# Shaping a minibinder for BLOC-1 subunit 7

The target is biogenesis of lysosome-related organelles complex 1 (BLOC-1) subunit 7, from Elapidae.

Target sequence: MAATAGLSSPAGPVDRDVFAEGLLEFLRPAVGQLDSHVHAVRESQVELREHIDSLAAELCRINEDQKVALDLDPYVKKLLNARRRVVLVNNILQNAQVL

Starting binder: SEERLRELERELRELRRELREKFESEEDKRELDRGFRRAMRHLRIAALLGDEELAAAVVVLFALTWALRLLKRGKISLEEFLRIVKEVHDRFFN

Backbone model:
């Protein structure tokens, strides 16, 4: 299926344009699927970050309001570490989208 | 690994089942089921990223979110909630 730049026919420039358009059309479904996956990852990371922040804040309120002897700080720190990983992944995806 | 991620999927399904039994209204159960589907999507995305710690955090986040909902609705005591928090931490975060 590949027309090469070495074609001596009078259709050379038109052949390259048709080949390029054909290649792009062949790749378009795959590019669209990849783009869909990137958007899904970004949406997931944003939602997780917001959810982690909300839960951590609520756990801190419970720890203070109920005056419970149980130390919730280790659990909050684990959630915030997961939040940092989420932010890192989002930054990597932002860089991958910008070329 | 894929085995760890499959284990986390099984744990998420078990947590949904156990938590679902504690809600009384069908509306609450439907809300839990919607939250479960969102958590499963997040887990599968963490699997796509190869991030097992993020995957574990998703399971923990689901468990604590819905246990907190039970606490706020008076369906479990504060002591029972704190036991769930400790158990989830020990099981998934070490």
């Amino acid at each position: 299926m590949a027309a090469t730049a070495g074609l001596s026919s009078p259709a050379g420039p038109v052949d390259r344009d048709v080949f390029a358009e054909g290649l792009l059309e062949f790749l378009r479904p795959a590019v669209g699927q990849l783009d869909s996956h990137v958007h899904a990852v970004r949406e997931s990371q944003v939602e997780l970050r917001e959810h982690i922040d909300s839960l951590a804040a609520e756990l801190c309120r419970i720890n203070e309001d109920q005056k419970v002897a149980l130390d919730l700080d280790p659990y909050v720190k684990k959630l915030l570490n997961a939040r940092r990983r989420v932010v890192l992944v989002n930054n990597i995806l932002q860089n991958a989208q910008v070329l | 690994s894929e085995e760890r991620l499959r284990e986390l999927e099984r744990e998420l399904r078990e947590l949904r089942r156990e938590l679902r039994e504690k809600f009384e209204s069908e509306e609450d159960k439907r809300e839990l089921d919607r939250g479960f589907r969102r958590a499963m999507r997040h887990l599968r995305i963490a699997a796509l990223l190869g991030d097992e710690e993020l995957a574990a955090a998703v399971v923990v986040l689901f468990a604590l979110t819905w246990a907190l909902r039970l606490l706020k609705r008076g369906k479990i005591s504060l002591e029972e909630f704190l036991r769930i928090v400790k158990e989830v931490h020990d099981r998934f975060f070490n």

Every structure and binding outcome here is predicted by computation, and none is measured.

## Around the target's Tyr75, Leu48 and His51

What happens with leucine in place of the binder's His89, which rests on the target's Tyr75, and aspartate in place of Phe93, which lies against the target's Lys78? The prediction stays level, so the starting design remains the running best. Leu89 keeps the Tyr75 contact and adds a backbone hydrogen bond to Lys78, while Asp93 forms a salt bridge with that lysine. Extra contacts need not bring a gain.

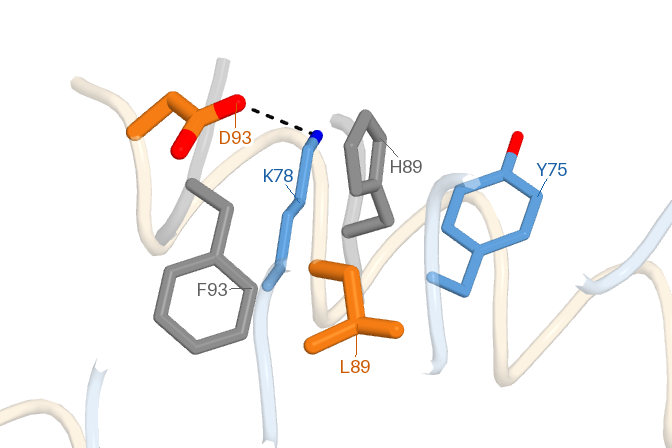
Leucine at 89 and aspartate at 93 near the target's Tyr75 and Lys78, with old side chains gray, new ones orange and target residues blue. Only one of the repeated predictions is pictured each time, with dashes for its possible hydrogen bonds; the text goes by what most predictions agree on, which may be fewer bonds.

The binder's Leu54 only grazes the target's Gln45, Leu48 and Val86, so what does alanine in its place do? The design is predicted to bind more weakly, and no reliable complex emerges. The leucine may fill more useful space than its light contacts suggest.

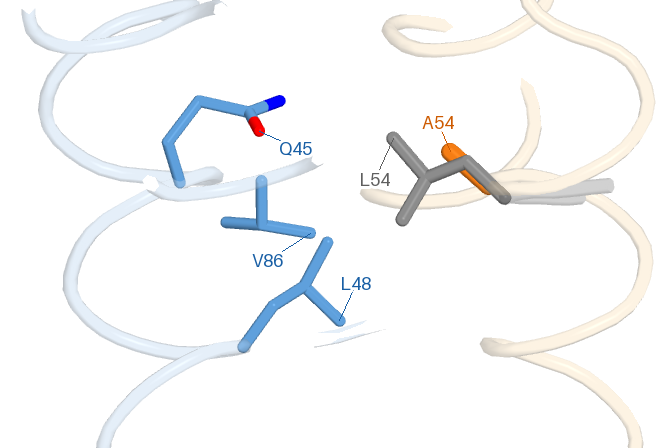
Alanine in place of Leu54, with the target's Gln45, Leu48 and Val86.

How about serine in place of Thr65, which touches and hydrogen-bonds to the target's His51, together with tyrosine in place of His89, next to Tyr75? This pair comes out ahead in the prediction and becomes the running best. Ser65 keeps the hydrogen bond, and Tyr89 lies against both Tyr75 and Lys78. The larger ring may help, but the trial cannot separate the two substitutions.

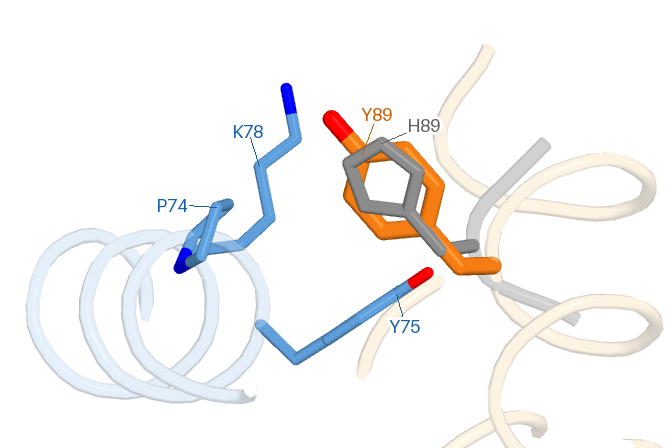
Tyrosine in place of His89, with the target's Pro74, Tyr75 and Lys78.

The binder's Leu61 nestles against the target's His51, Ile52 and Leu55, Leu68 leans on Glu58, and Lys72 forms a salt bridge with Glu58. What follows from phenylalanine, proline and methionine in their respective places? By the model, the design is far less likely to bind, with no dependable placement. Crowding, a helix disrupted by proline and the lost charge are all possible causes.

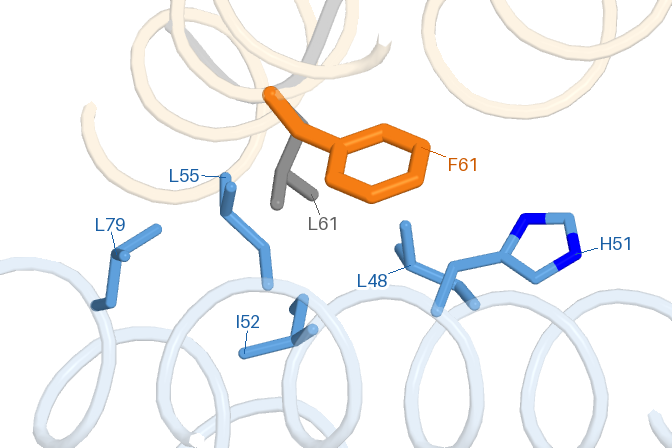
Phenylalanine in place of Leu61, with the target's Leu48, His51, Ile52, Leu55 and Leu79.

What about phenylalanine in place of the binder's Val85, which sits against the target's Tyr75? It comes out behind in the prediction, which settles on no clear arrangement. The ring is probably too big for the space.

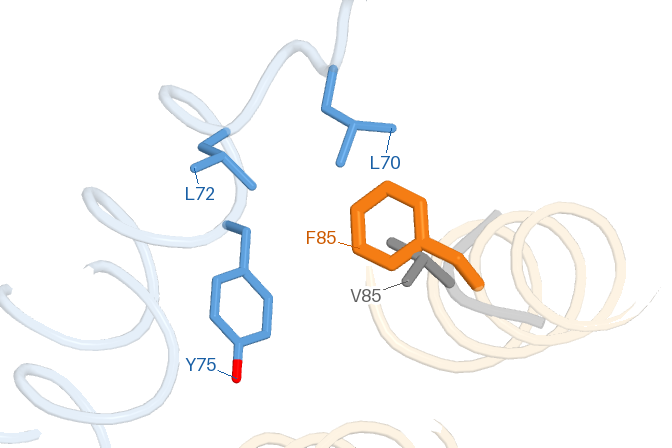
Phenylalanine in place of Val85, with the target's Leu70, Leu72 and Tyr75.

## Along the target's Glu47 to Ile62 and Tyr75 to Arg85

The binder's Arg41 forms a salt bridge with the target's Glu47. How does lysine fare in its place? Predicted binding is about the same, and arginine stays. Lys41 makes no lasting target contact, which suggests this bridge contributes little.

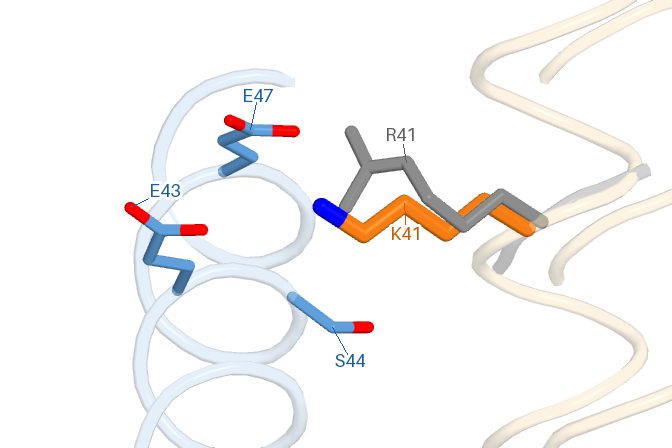
Lysine in place of Arg41, with the target's Glu43, Ser44 and Glu47.

What does serine do in place of Phe81, whose ring covers the target's Leu59 and Ile62? The design falls far behind in the prediction and has no convincing docked structure. A small polar side chain presumably leaves this hydrophobic patch uncovered.

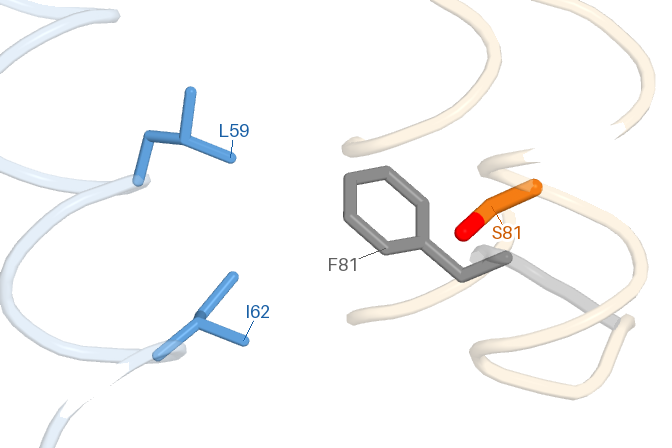
Serine in place of Phe81, with the target's Leu59 and Ile62.

The binder's Tyr89 touches the target's Tyr75 and Lys78. What changes with phenylalanine in its place? This design is predicted to bind more tightly and is the new running best. Phe89 keeps both contacts and also reaches the target's Leu79. Without the hydroxyl, the ring seems to settle better into nonpolar surroundings.

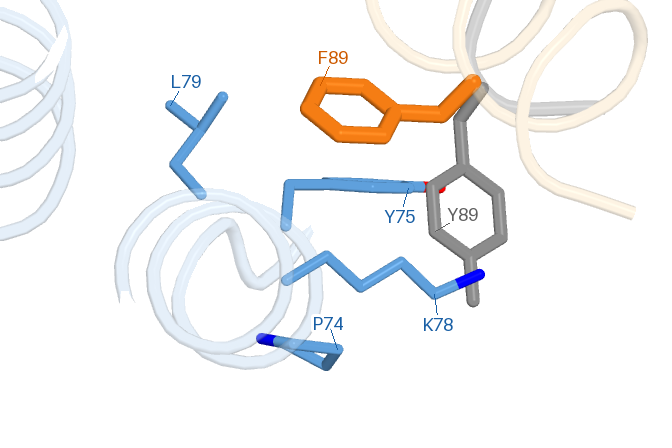
Phenylalanine in place of Tyr89, with the target's Pro74, Tyr75, Lys78 and Leu79.

And phenylalanine in place of the binder's Glu53, which hydrogen-bonds to the target's Asn81 and forms a salt bridge with Arg85? The prediction hardly moves, so glutamate is kept. The ring lies across Asn81, Ala82 and Arg85, perhaps replacing the polar bonds with packing of similar worth.

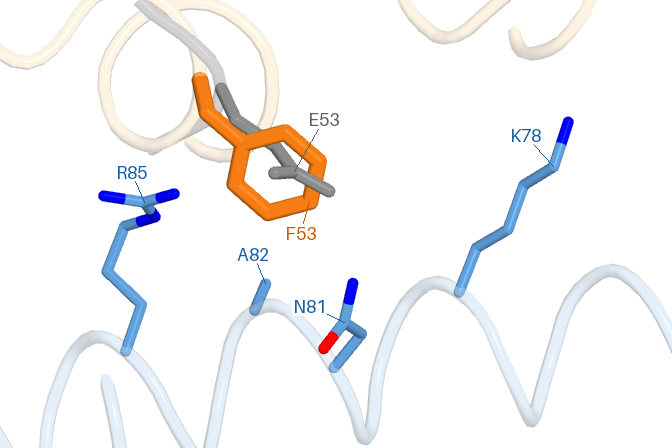
Phenylalanine in place of Glu53, with the target's Lys78, Asn81, Ala82 and Arg85.

The binder's His42 hydrogen-bonds to the target's Ser44 and Glu47 and presses against both, as well as Leu48. What does glutamine in its place bring? The design is more likely to bind, by the model, and takes over as the running best. Gln42 bonds to the backbone of Ser44 and still touches Leu48, while Phe93 loses a backbone hydrogen bond to the target's Lys78. A flexible amide may fit more easily, though the contacts do not explain the gain.

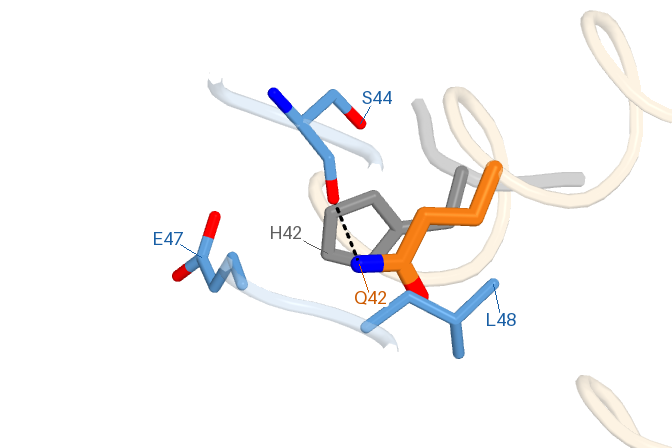
Glutamine in place of His42, with the target's Ser44, Glu47 and Leu48.

## The binder's helices and their margins

What comes of arginine in place of Glu2, which has no regular target contact from the binder's first helix? Predicted binding is essentially unchanged, and the substitution is dropped. Arg2 also stays clear of the target, which probably explains the indifference.

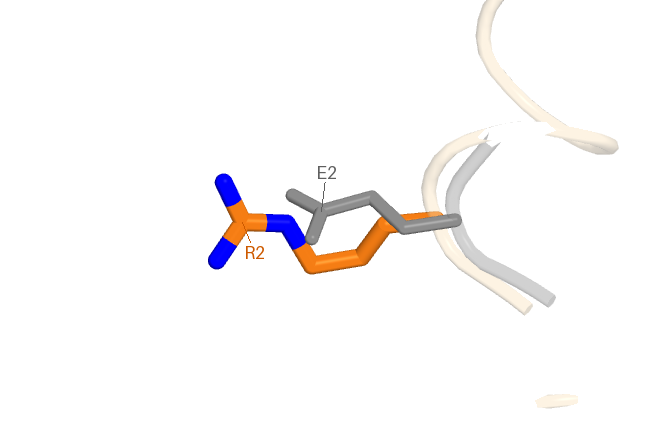
Arginine in place of Glu2, with no target residue close enough to draw.

The binder's Val58 rests on the target's Leu48, Lys72 pairs with Glu58, and Lys86 brushes Leu70 and Tyr75. What happens with tyrosine in place of both Val58 and Lys72, and leucine in place of Lys86? Predicted binding is far weaker, with no trustworthy complex. Bulk at 58 or the lost salt bridge could be responsible, but no substitution is isolated.

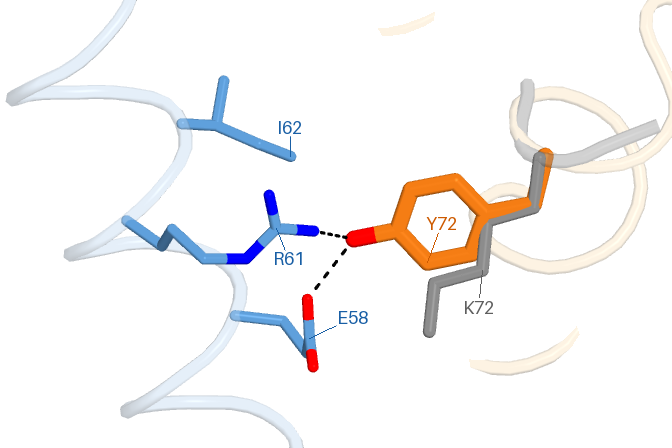
Tyrosine in place of Lys72, with the target's Glu58, Arg61 and Ile62.

How does alanine do in place of the binder's Val85, against the target's Tyr75? By the model, it is less likely to bind. Ala85 loses steady contact with the target, although Phe93 regains its backbone bond to Lys78. With phenylalanine also behind, this spot appears to need something close to valine's size.

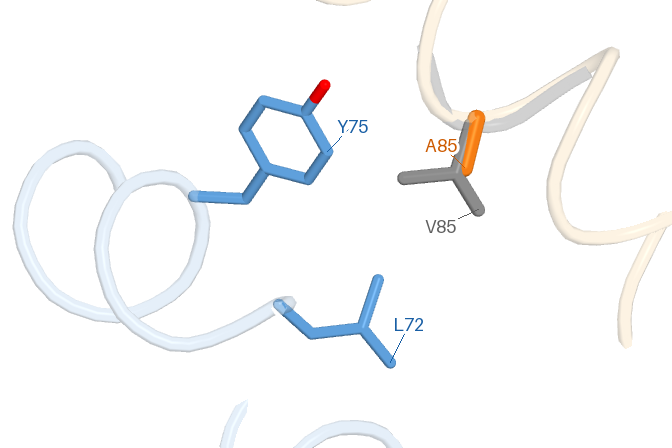
Alanine in place of Val85, with the target's Leu72 and Tyr75.

The binder's Leu71 just skims the target's Ile62, so what does phenylalanine in its place change? The two designs come out even in the prediction, and leucine remains. The ring touches Ile62 just as lightly, suggesting a peripheral position.

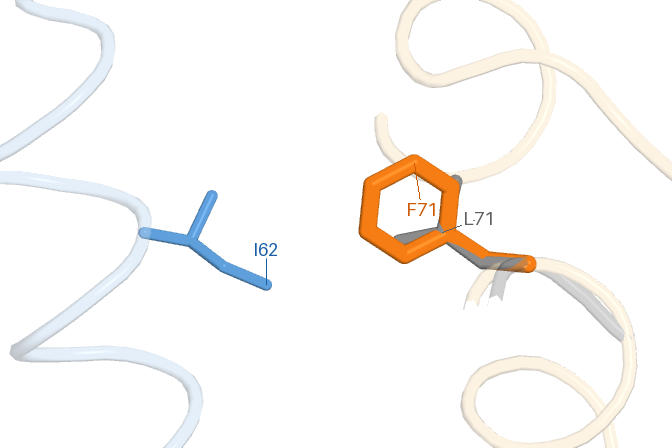
Phenylalanine in place of Leu71, with the target's Ile62.

## Around the target's Val86 and Leu55

In the running best, Leu54 contacts the target's Leu48 and Val86, Leu64 contacts Leu55, and the binder's loop residue Lys75 has no steady partner. What about isoleucine in place of Leu54, valine in place of Leu64 and glutamate in place of Lys75? The trio comes out ahead in the prediction and is carried forward. Ile54 lies against Arg85 and Val86, Val64 keeps Leu55, and Glu75 remains unengaged. The reshaped hydrophobic side chains may fit more snugly, though none of the three can be credited alone.

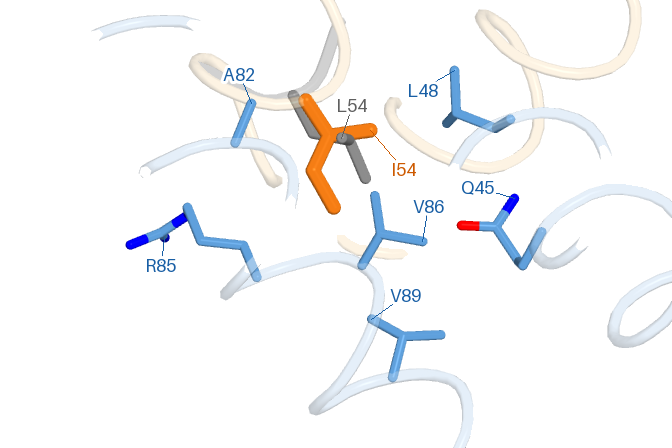
Isoleucine in place of Leu54, with the target's Gln45, Leu48, Ala82, Arg85, Val86 and Val89.

What does tyrosine do in place of the binder's Val64, which touches the target's Leu55? The design is predicted to bind far more weakly. Tyr64 reaches the target's Leu55, Leu59 and Leu79, and Glu53 gains a salt bridge with Lys78, but Ser65 loses its bond to His51 and Phe89 loses Leu79. The ring seems to win its contacts by displacing its neighbors.

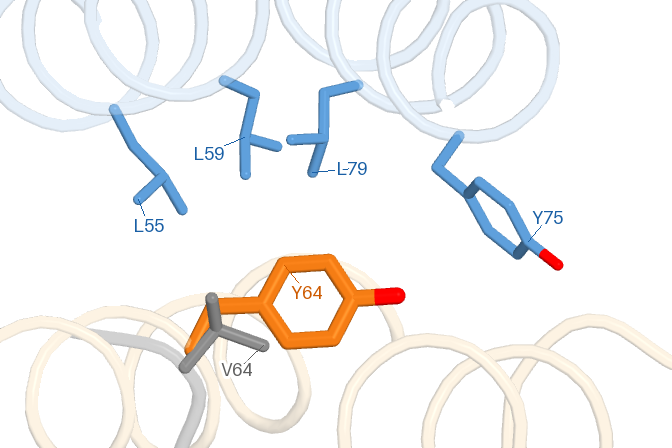
Tyrosine in place of Val64, with the target's Leu55, Leu59, Tyr75 and Leu79.

## Near the target's Ser44 and Lys78

The binder's Arg41 now only brushes the target's Ser44 and Glu47. How does lysine in its place fare in this setting? Again the prediction is level, and arginine stays. Lys41 merely grazes Ser44, as befits a marginal position.

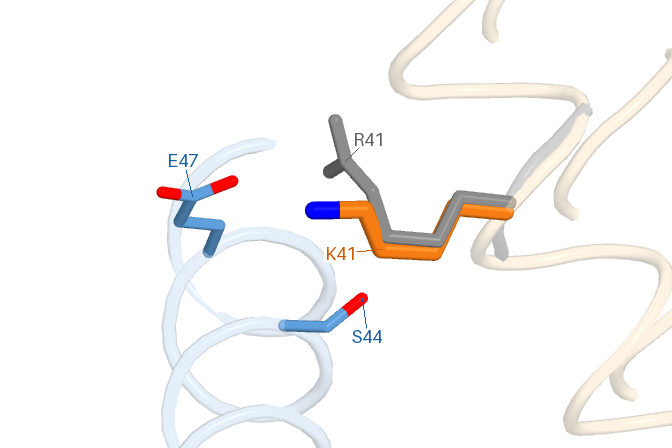
Lysine in place of Arg41, with the target's Ser44 and Glu47.

The binder's Phe93 lies against the target's Lys78 and bonds to it through the backbone, while Arg83 and Asn94 have no stable target contacts. What follows from glutamine in place of Arg83, leucine in place of Phe93 and proline in place of Asn94? The design is about as likely to bind, by the model, and is not kept. Leu93 touches Lys78 without the hydrogen bond, Pro94 grazes it, and Gln83 stays unengaged. The tail appears tolerant.

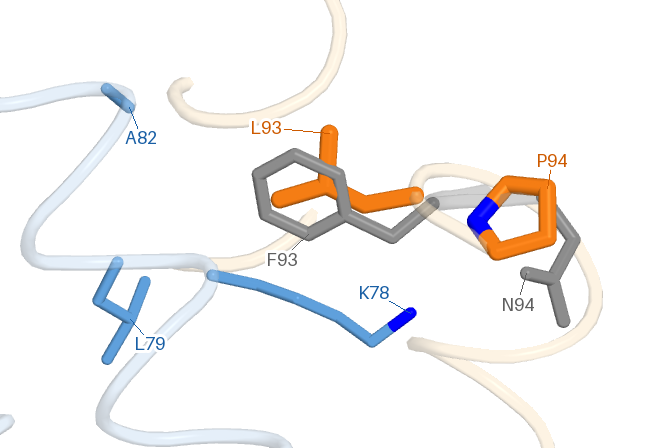
Leucine at 93 and proline at 94, with the target's Lys78, Leu79 and Ala82.

And alanine in place of the binder's own Leu48, which lacks a steady target contact, with leucine in place of Phe93, beside the target's Lys78? Predicted binding holds steady, and the running best is unchanged. Ala48 finds no partner, Leu93 again touches Lys78 without the bond, and the binder's Asp51 stops packing against Arg85. These details seem to matter little.

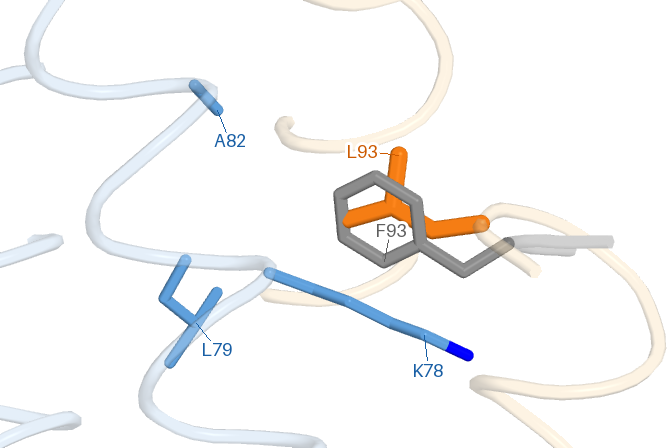
Leucine in place of Phe93, with the target's Lys78, Leu79 and Ala82.

## What this target wants

The best design carries Gln42, Ile54, Val64, Ser65, Glu75 and Phe89. It comes out far ahead of the start in the prediction, with a confidently modelled interface.

Final binder: SEERLRELERELRELRRELREKFESEEDKRELDRGFRRAMRQLRIAALLGDEEIAAAVVVLFAVSWALRLLKRGEISLEEFLRIVKEVFDRFFN

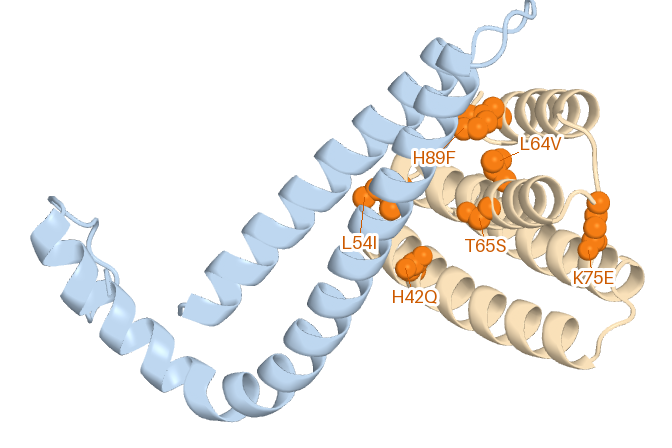
The final complex, with the target pale blue, the binder pale orange and side chains that differ from the start as orange spheres.

The predictions favor a closely fitted hydrophobic face. Medium aliphatic side chains at binder positions 54, 58, 61 and 64 meet the target's Val86, Leu48, Ile52 and Leu55. Phenylalanine at 81 covers Leu59 and Ile62, while valine at 85 and phenylalanine at 89 meet Tyr75, the latter also reaching Leu79.

Around this face, the favored design has glutamine at 42, a small hydroxyl at 65 for the target's His51, lysine at 72 for Glu58 and aspartate at 51 for Arg85, though only the glutamine's benefit is isolated. Binder positions 2, 41, 53, 71 and 93 tolerate the substitutions tried.

The predictions argue against shrinking 54 or 85 to alanine, putting serine at 81, or forcing rings into 64 or 85. Rings at 58 and 61, proline at 68 and losing the charge at 72 are suspect too, but appear only in combinations. Fit seems to count for more than added contacts.